Side-chain changes in a minibinder against a MEKHLA domain-containing protein

The target was a MEKHLA domain-containing protein from Gammaproteobacteria.

Target sequence: MQNNEPSKYNNFLETHAKKLIDSFFRVTKKRLIDIATDGNIYQALYEAPFCVVSHNADSDPIFNYANKAAQTAFEMHWDDFIHLPSRLSAEAITQEERQKLLARVTQNDFIDDYTGVRISSTGKRFFIEDAIVWNIKDEHSHYHGQAAVIYKYRHI

Starting binder: SLEEEEQILIDKLDLAKVLFKLAIKKFKNATKEYEDGVEGKPDDTEEEIEEKLELVIEYKKKIKTRAKIVKKLEKELKEVRAKM

Folding the sequences together gives this model.
């Protein structure tokens, strides 16, 4: 089941965005997004100046969320993002390192020092540092996939 | 190294090819939905039919853009491999 693009009509994908926000706090003890008391936190996440992405729990995971900043960075609209296997957005040269990082995320439910090179739809390469990757687990500890937040990146 | 350059182009091309195929699939689906609306299979309004046509046009443009990206990357990869 594909997620519809966040908009006012689905309260910015409230059900999934809440999973992202709640799971981030649960594993990191930090808030993914801070807003004024009368704001819409799900809209704030979608419109945040930093990138947020997530993928599902399939054996070859497919993206199921990308906020506006991520769509800009990867040069892909929502509709492309949610059909893309997440592995294709990263350079393959880090397979052994990727396995080590995935093991750390499995053990700790997050890492906060992810580095890597991502690839946009037009072939631009950008380097990310200190990204936080975390497991999306609901209140029953059911795994729903992984998410990442990218605060800074630079084109290379 | 030339091997690193080759791998970078392979990674870019893998992504570009998947996105190109997605554009083709979405164009076909959008065309079907537009044609069904014109034929009255769902009871679309004129506005809804126009929106469906706009989507068909959008994906057609995306196919052309993405085909160019694939072709450019294939040429670059061929050039790197010729140096190896």
């Amino acid at each position: 089941m594909q997620n519809n693009e966040p908009s006012k009509y689905n309260n910015f994908l409230e059900t999934h965005a809440k999973k992202l926000i709640d799971s981030f706090f649960r594993v990191t003890k930090k808030r993914l997004i801070d807003i004024a008391t009368d704001g819409n936190i799900y809209q704030a996440l979608y419109e945040a100046p930093f990138c947020v992405v997530s993928h599902n729990a399939d054996s070859d995971p497919i993206f199921n969320y990308a906020n506006k900043a991520a769509q800009t960075a990867f040069e892909m609209h929502w509709d492309d993002f949610i059909h893309l296997p997440s592995r294709l957005s990263a350079e393959a040269i880090t397979q052994e390192e990727r396995q080590k990082l995935l093991a750390r995320v499995t053990q700790n439910d997050f890492i906060d020092d992810y580095t890597g090179v991502r690839i946009s739809s037009t072939g631009k390469r950008f380097f990310i540092e200190d990204a936080i990757v975390w497991n999306i687990k609901d209140e029953h500890s059911h795994y729903h996939g992984q998410a990442a937040v990218i605060y800074k990146y630079r084109h290379i | 190294s030339l091997e690193e350059e080759e791998q970078i182009l392979i990674d870019k091309l893998d992504l570009a090819k998947v996105l190109f195929k997605l554009a083709i699939k979405k164009f076909k689906n959008a065309t079907k939905e537009y044609e069904d609306g014109v034929e009255g299979k769902p009871d679309d309004t004129e506005e809804e039919i126009e929106e469906k046509l706009e989507l068909v046009i959008e994906y057609k443009k995306k196919i052309k853009t993405r085909a160019k990206i694939v072709k450019k990357l294939e040429k670059e990869l061929k050039e790197v491999r010729a140096k190896m």

All structures and changes in binding described here were predicted by computer, and none was measured.

With Q7L/K62A, the binder likely ranked below the starting design, which served as the first reference. Q7, on the binder's first helix, had only grazed target A92, and leucine found no lasting contact. K62, on the second helix, had formed a salt bridge with target D80 that alanine could not replace. Binder R66 gained a hydrogen bond to target S121, but the lost charge pair probably mattered more.

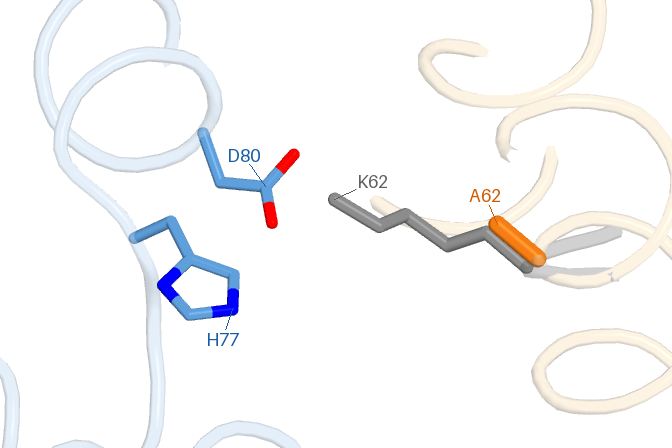
K62A near target H77 and D80, with the old side chain in gray, the new one in orange and target residues in blue. Dashes in these pictures mark polar contacts in a single prediction; the text goes by what most predictions agree on, which may be fewer bonds.

Following L15Q/L22D, the predicted complex was far less stable than the reference, and the mutant could not be placed reliably. On the first helix, L15 had rested against target L84, L88 and I119, and L22 against target H83. Polar groups are costly to bury without hydrogen-bond partners, which may explain the result, though either change could have been responsible.

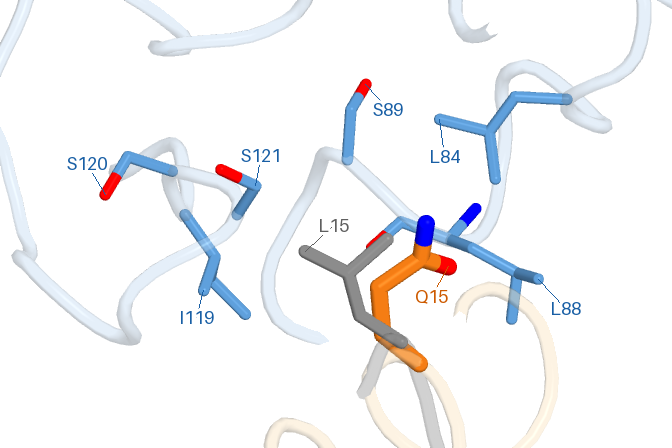
L15Q laid onto the earlier design's pose, near target L84, L88 and I119.

I8L/D14N left the binder's predicted hold looser than that of the reference. I8 had packed against R125 on a target strand, and leucine kept that contact while also reaching target E91. Binder position 14 only brushed target L88, whether as aspartate or asparagine. These contacts did not explain the decline.

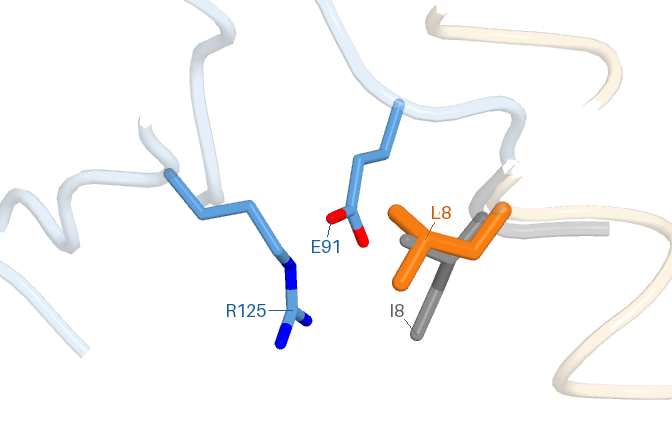
I8L beside target E91 and R125.

With V18L/L22Q, the binder likely ranked far below the reference, and no dependable binding arrangement emerged. Binder V18 had lain against target L88, where the longer leucine may have been crowded. Glutamine also put a flexible polar group where binder L22 had met the ring of target H83. The two effects could not be separated.

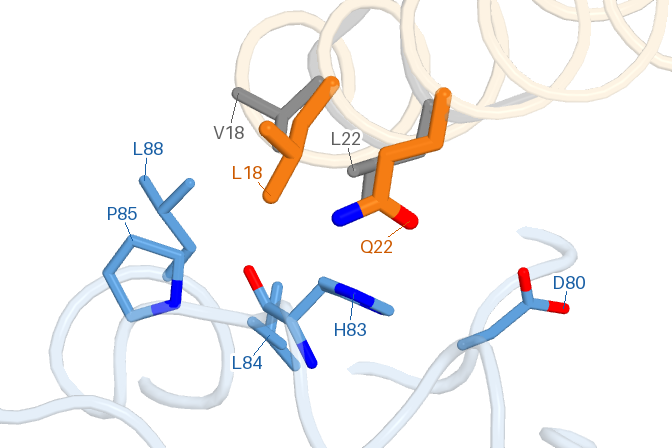
V18L/L22Q near target H83, L84 and L88.

Following K12A/K62L, the modelled complex was much less stable than the reference. Binder K12 had hydrogen-bonded to the backbone of target G123 and lain along G123 and R125, whereas alanine touched only target I119. Leucine at 62 gave up the salt bridge to target D80.

The binder also shifted. Its I8 moved from target R125 to V117 and I119, its E5 paired with R125, and its D11 and L15 lost touch with the target's A92 backbone and L88, respectively. Losing the same salt bridge had cost less in Q7L/K62A, suggesting that K12 helped set the binder's position.

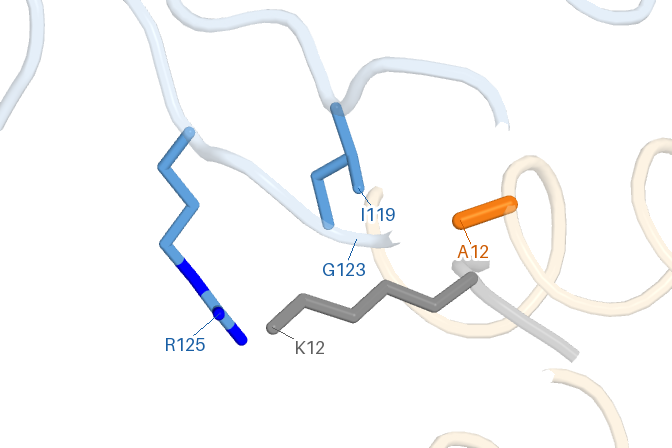
K12A beside target I119, G123 and R125.

Q7T/I8D left the predicted hold far looser than in the reference, with no trustworthy placement of the binder. Binder Q7 had hardly met the target, so suspicion fell more on I8D. Aspartate might seem a natural partner for target R125, but it removed the nonpolar surface that had packed there and added negative charge near target E91.

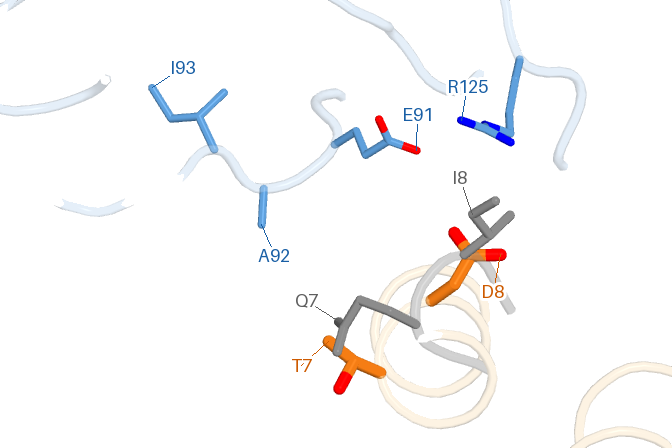
Q7T/I8D near target E91, A92 and R125.

With L22I/K62R, the binder likely ranked above the reference. Isoleucine kept the packing against target H83. Where lysine had paired only with target D80, arginine formed salt bridges with D79 and D80 and leaned on target H77. Its broad, charged end plausibly suited these neighboring acids on a target helix. Binder L15 and L19 also gained contact with target M76 and D80, respectively, and binder R66 hydrogen-bonded to target S121. Neither change was tested alone, and both were carried forward in the new reference.

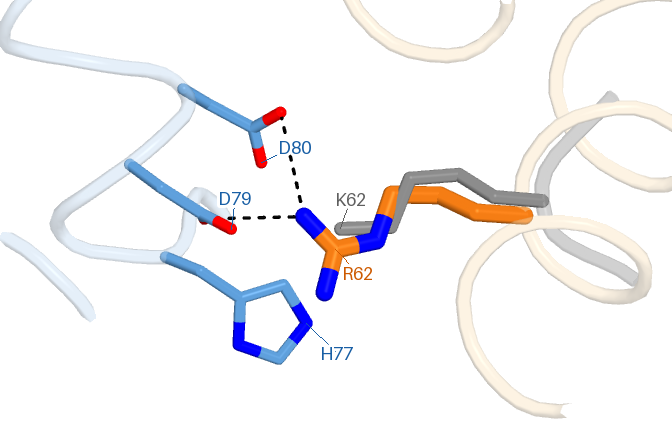
K62R beside target H77, D79 and D80.

Following I22L/R62E, the complex was predicted to be less stable than the new reference. The restored leucine still met target H83, but glutamate at 62 replaced arginine's salt bridges with a negative charge close to target D80. Binder K26 paired with D80 instead, while binder L15 lost target M76 and L88. Repulsion from the acidic patch was a reasonable explanation.

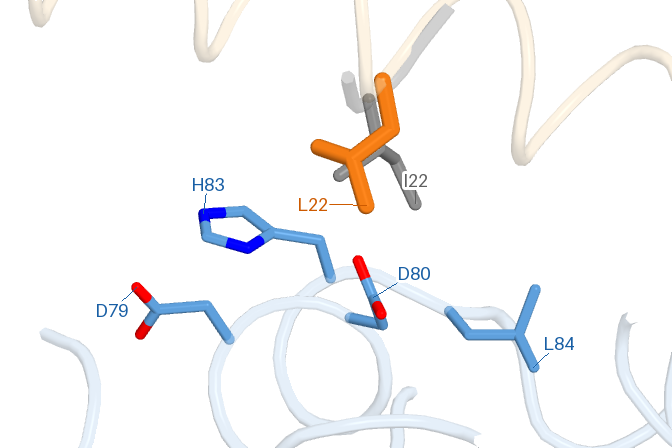
I22L near target D79, D80, H83 and L84.

K12E/Y59D left the expected hold much looser than in the reference, and the mutant had no convincing position on the target. Glutamate could not donate the hydrogen bond that binder K12 had given to the target G123 backbone. On the second helix, Y59 had packed against and hydrogen-bonded to target D79, so aspartate would set one acid near another. Either change could have been damaging.

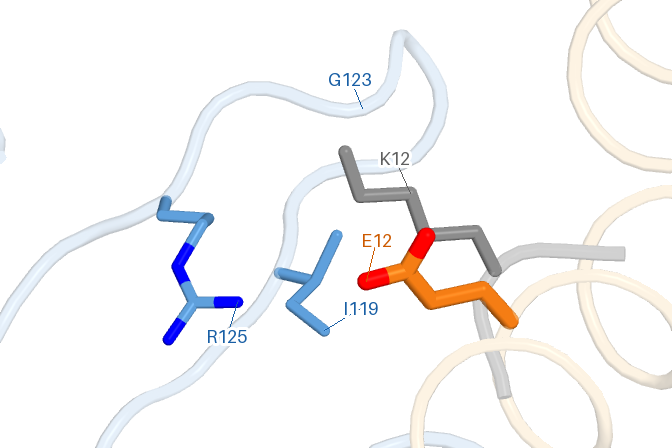
K12E near target I119, G123 and R125.

With D11Y/R62K, the binder likely ranked far below the reference, and its placement was uncertain. Binder D11 had hydrogen-bonded to the backbone of A92 in a target loop, and tyrosine put a bulky ring in its place. Lysine at 62 gave up arginine's broader reach, but the starting design had docked with that lysine. This pointed to D11Y as the more disruptive change.

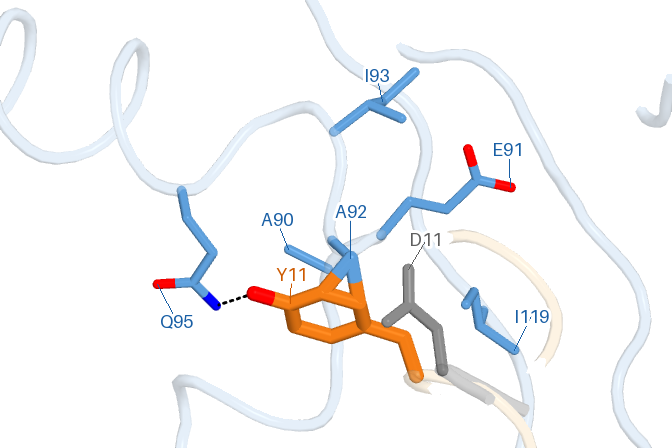
D11Y near target E91, A92 and I119.

Following I22S/I69Q, the computed complex was far less stable than the reference. Serine lost the packing that binder I22 had made with target H83 and only skimmed target D80. On the second helix, Q69 kept isoleucine's contact with target T122 and added a hydrogen bond to its backbone. Binder K26 gained salt bridges to target D79 and D80, while binder V18 lost target L84 and binder R62 lost target H77. The new polar contacts apparently could not make up for the lost packing.

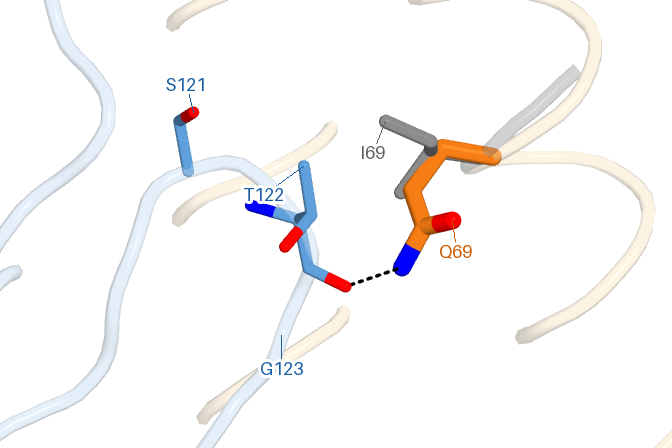
I69Q beside target S121, T122 and G123.

K12L/K26R left the modelled hold looser than in the reference. Leucine at 12 packed against target A90 and I119 but lacked lysine's hydrogen bond to target G123. Binder I8 and D11 also let go of target R125 and the A92 backbone, as they had in the K12A mutant. Farther along the first helix, K26 had lain against target D79 and H83, and arginine kept H83 while forming a salt bridge with D79. The recurring losses suggested that K12 steadied its end of the interface.

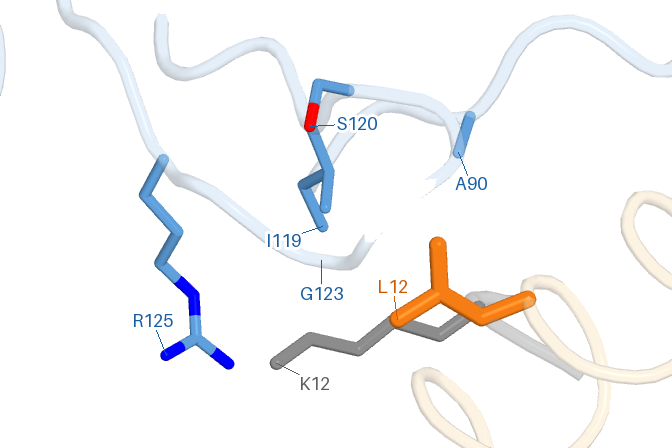
K12L near target A90, I119, G123 and R125.

With Y59M/R66L, the binder likely ranked far below the reference, and no credible docking was found. Both changes removed polar groups from the second helix. Y59 had hydrogen-bonded to target D79, while R66 had formed a salt bridge with target D80 and a hydrogen bond with target S121. Nonpolar side chains were probably poor partners for this acidic surface.

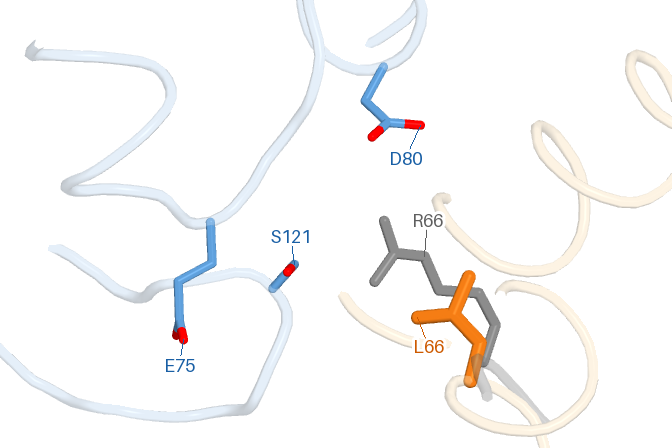
R66L near target E75, D80 and S121.

Following D14N/V18A, the predicted complex was more stable than the reference. Binder position 14 still only brushed target L88, and alanine at 18 made lighter contact with target L84 and L88 than valine had. No new contact explained the gain. A smaller side chain may have eased the fit, consistent with the V18L mutant, or removing a negative charge may have helped, although D14N had fared worse when paired with I8L. This mutant became the reference.

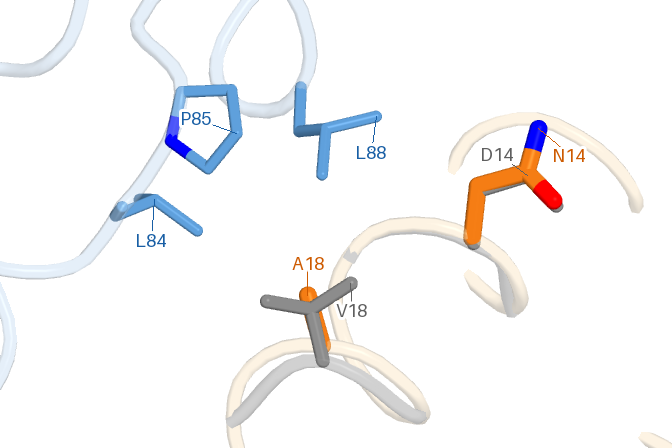
D14N/V18A near target L84, P85 and L88.

R62H/R66L left the expected hold far looser than in the reference. Histidine at 62 hydrogen-bonded to target D80 but lost arginine's salt bridges and its contact with target H77. Leucine at 66 made no persistent contact where arginine had engaged target D80 and S121. Binder Y59 also stopped packing against target D79. Together the changes removed the positive charges that had paired with these acids, the probable source of the decline.

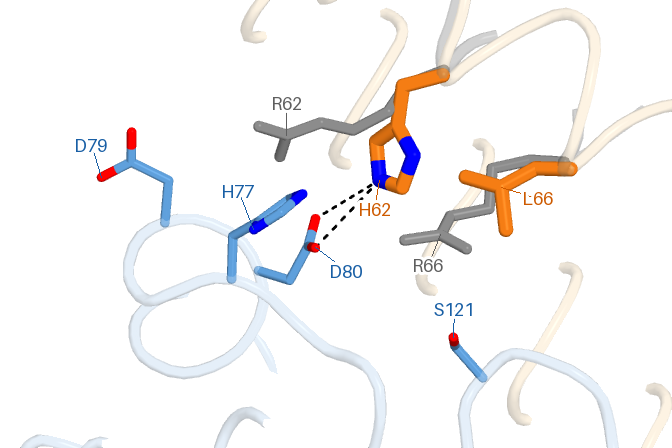
R62H/R66L near target H77, D79, D80 and S121.

With I22T/K26Y, the binder likely ranked alongside the reference, which was retained. Threonine, branched like isoleucine, kept contact with target H83 but lost target L84. Tyrosine at 26 preserved lysine's packing against target D79, reached target M1, and both packed against and hydrogen-bonded to H83. Binder R62 gained a hydrogen bond to target H77 but lost its salt bridge to D80. Gains and losses may have roughly cancelled.

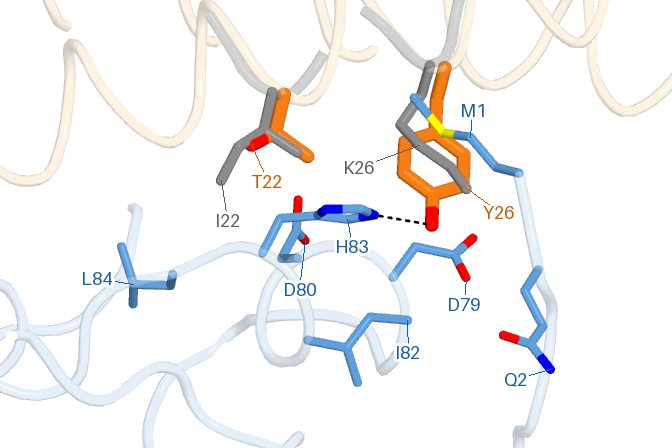
I22T/K26Y near target M1, D79, H83 and L84.

Following K26L/I69L, the modelled complex was more stable than the reference. Leucine at 26 packed against target D79 as lysine had, suggesting that this position did not need a charge. Binder I69 had only grazed target S121 and T122, whereas leucine settled against T122, and binder K25 came into contact with target H83. Closer packing, perhaps aided by leucine's preference for helices, could explain the gain. Both changes entered the reference.

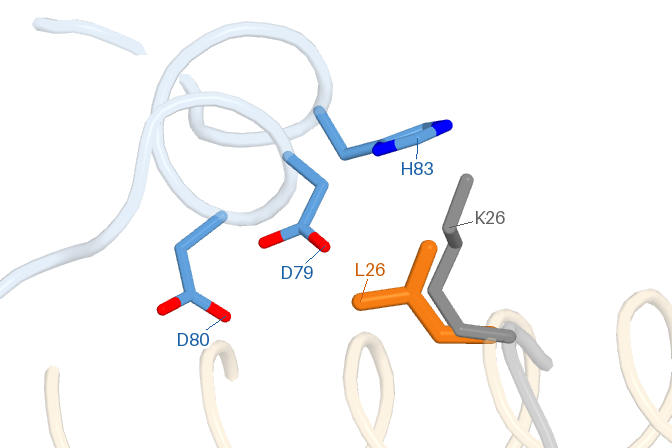
K26L near target D79, D80 and H83.

D11R/L19Y left the predicted hold much looser than in the reference. Binder D11 had sat near the like-charged target E91, but arginine formed no salt bridge there and merely packed against target A92, losing the backbone hydrogen bond. On the first helix, Y19 kept leucine's contacts with target M76, D80 and S121 and added hydrogen bonds to D80, S121 and the target E75 backbone. Binder L15, however, lost M76. The larger ring may have disturbed the packing around it.

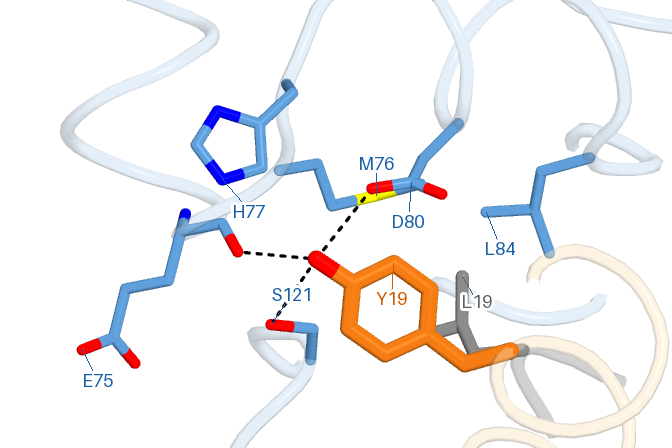
L19Y near target E75, M76, D80 and S121.

With D11I/L19Y, the binder likely ranked far below the reference. Isoleucine at 11 packed against target E91 and I119 but could not hydrogen-bond to the target A92 backbone. Tyrosine at 19 met target M76 and S121 without leucine's contact with D80. Binder K12 lost its hydrogen bond to target G123, and binder L15 again lost M76. Since both L19Y mutants also replaced D11, the cost could not be assigned to either position.

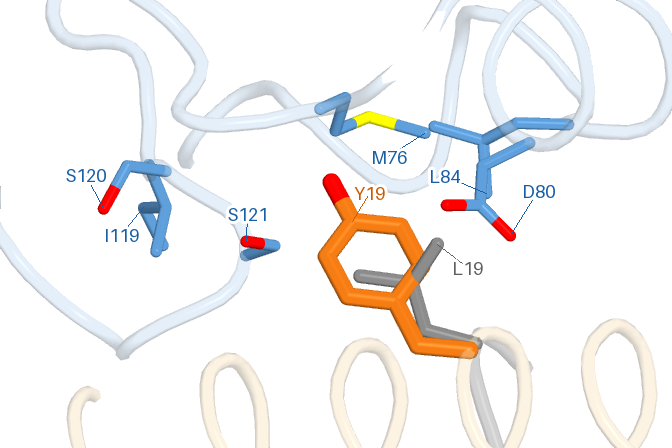
L19Y near target M76, D80 and S121.

The best design overall carried D14N/V18A/L22I/K26L/K62R/I69L. It was predicted to bind far better than the starting design, and its interface was modelled with confidence.

Final binder: SLEEEEQILIDKLNLAKALFKIAIKLFKNATKEYEDGVEGKPDDTEEEIEEKLELVIEYKKRIKTRAKLVKKLEKELKEVRAKM

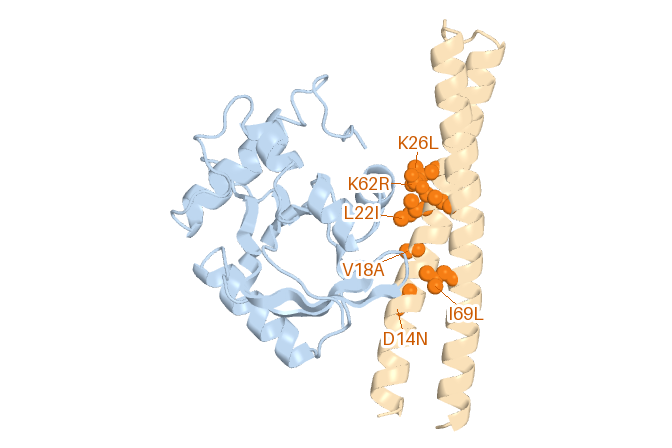
The whole final complex, with the target in pale blue, the binder in pale orange and side chains that differ from the start as orange spheres.

Since changes always came in pairs, the preferences at single positions remained inferences. On the binder's first helix, the predictions favored a row of nonpolar side chains: I8 against target R125, L15 against target M76, L84, L88 and I119, L19 against target M76, D80 and S121, and I22 against target H83 and L84. They also favored keeping binder D11 and K12 for their hydrogen bonds to the target backbone at A92 and G123, even with D11 close to target E91. A small residue at binder position 18 and leucine at 26 suited the edges of this row.

On the second helix, the predictions favored arginines at 62 and 66 and tyrosine at 59 facing the target's acidic D79 and D80, with leucine at 69 against target T122. They disfavored acidic or nonpolar replacements for those arginines and that tyrosine, any tested replacement of binder D11 or K12, and extra bulk at 18 or 19. They also disfavored polar residues at binder positions 8, 15 and 22, apart from threonine at 22 when paired with tyrosine at 26. Added hydrogen bonds or salt bridges were generally not favored when established packing or backbone contacts were lost along the way.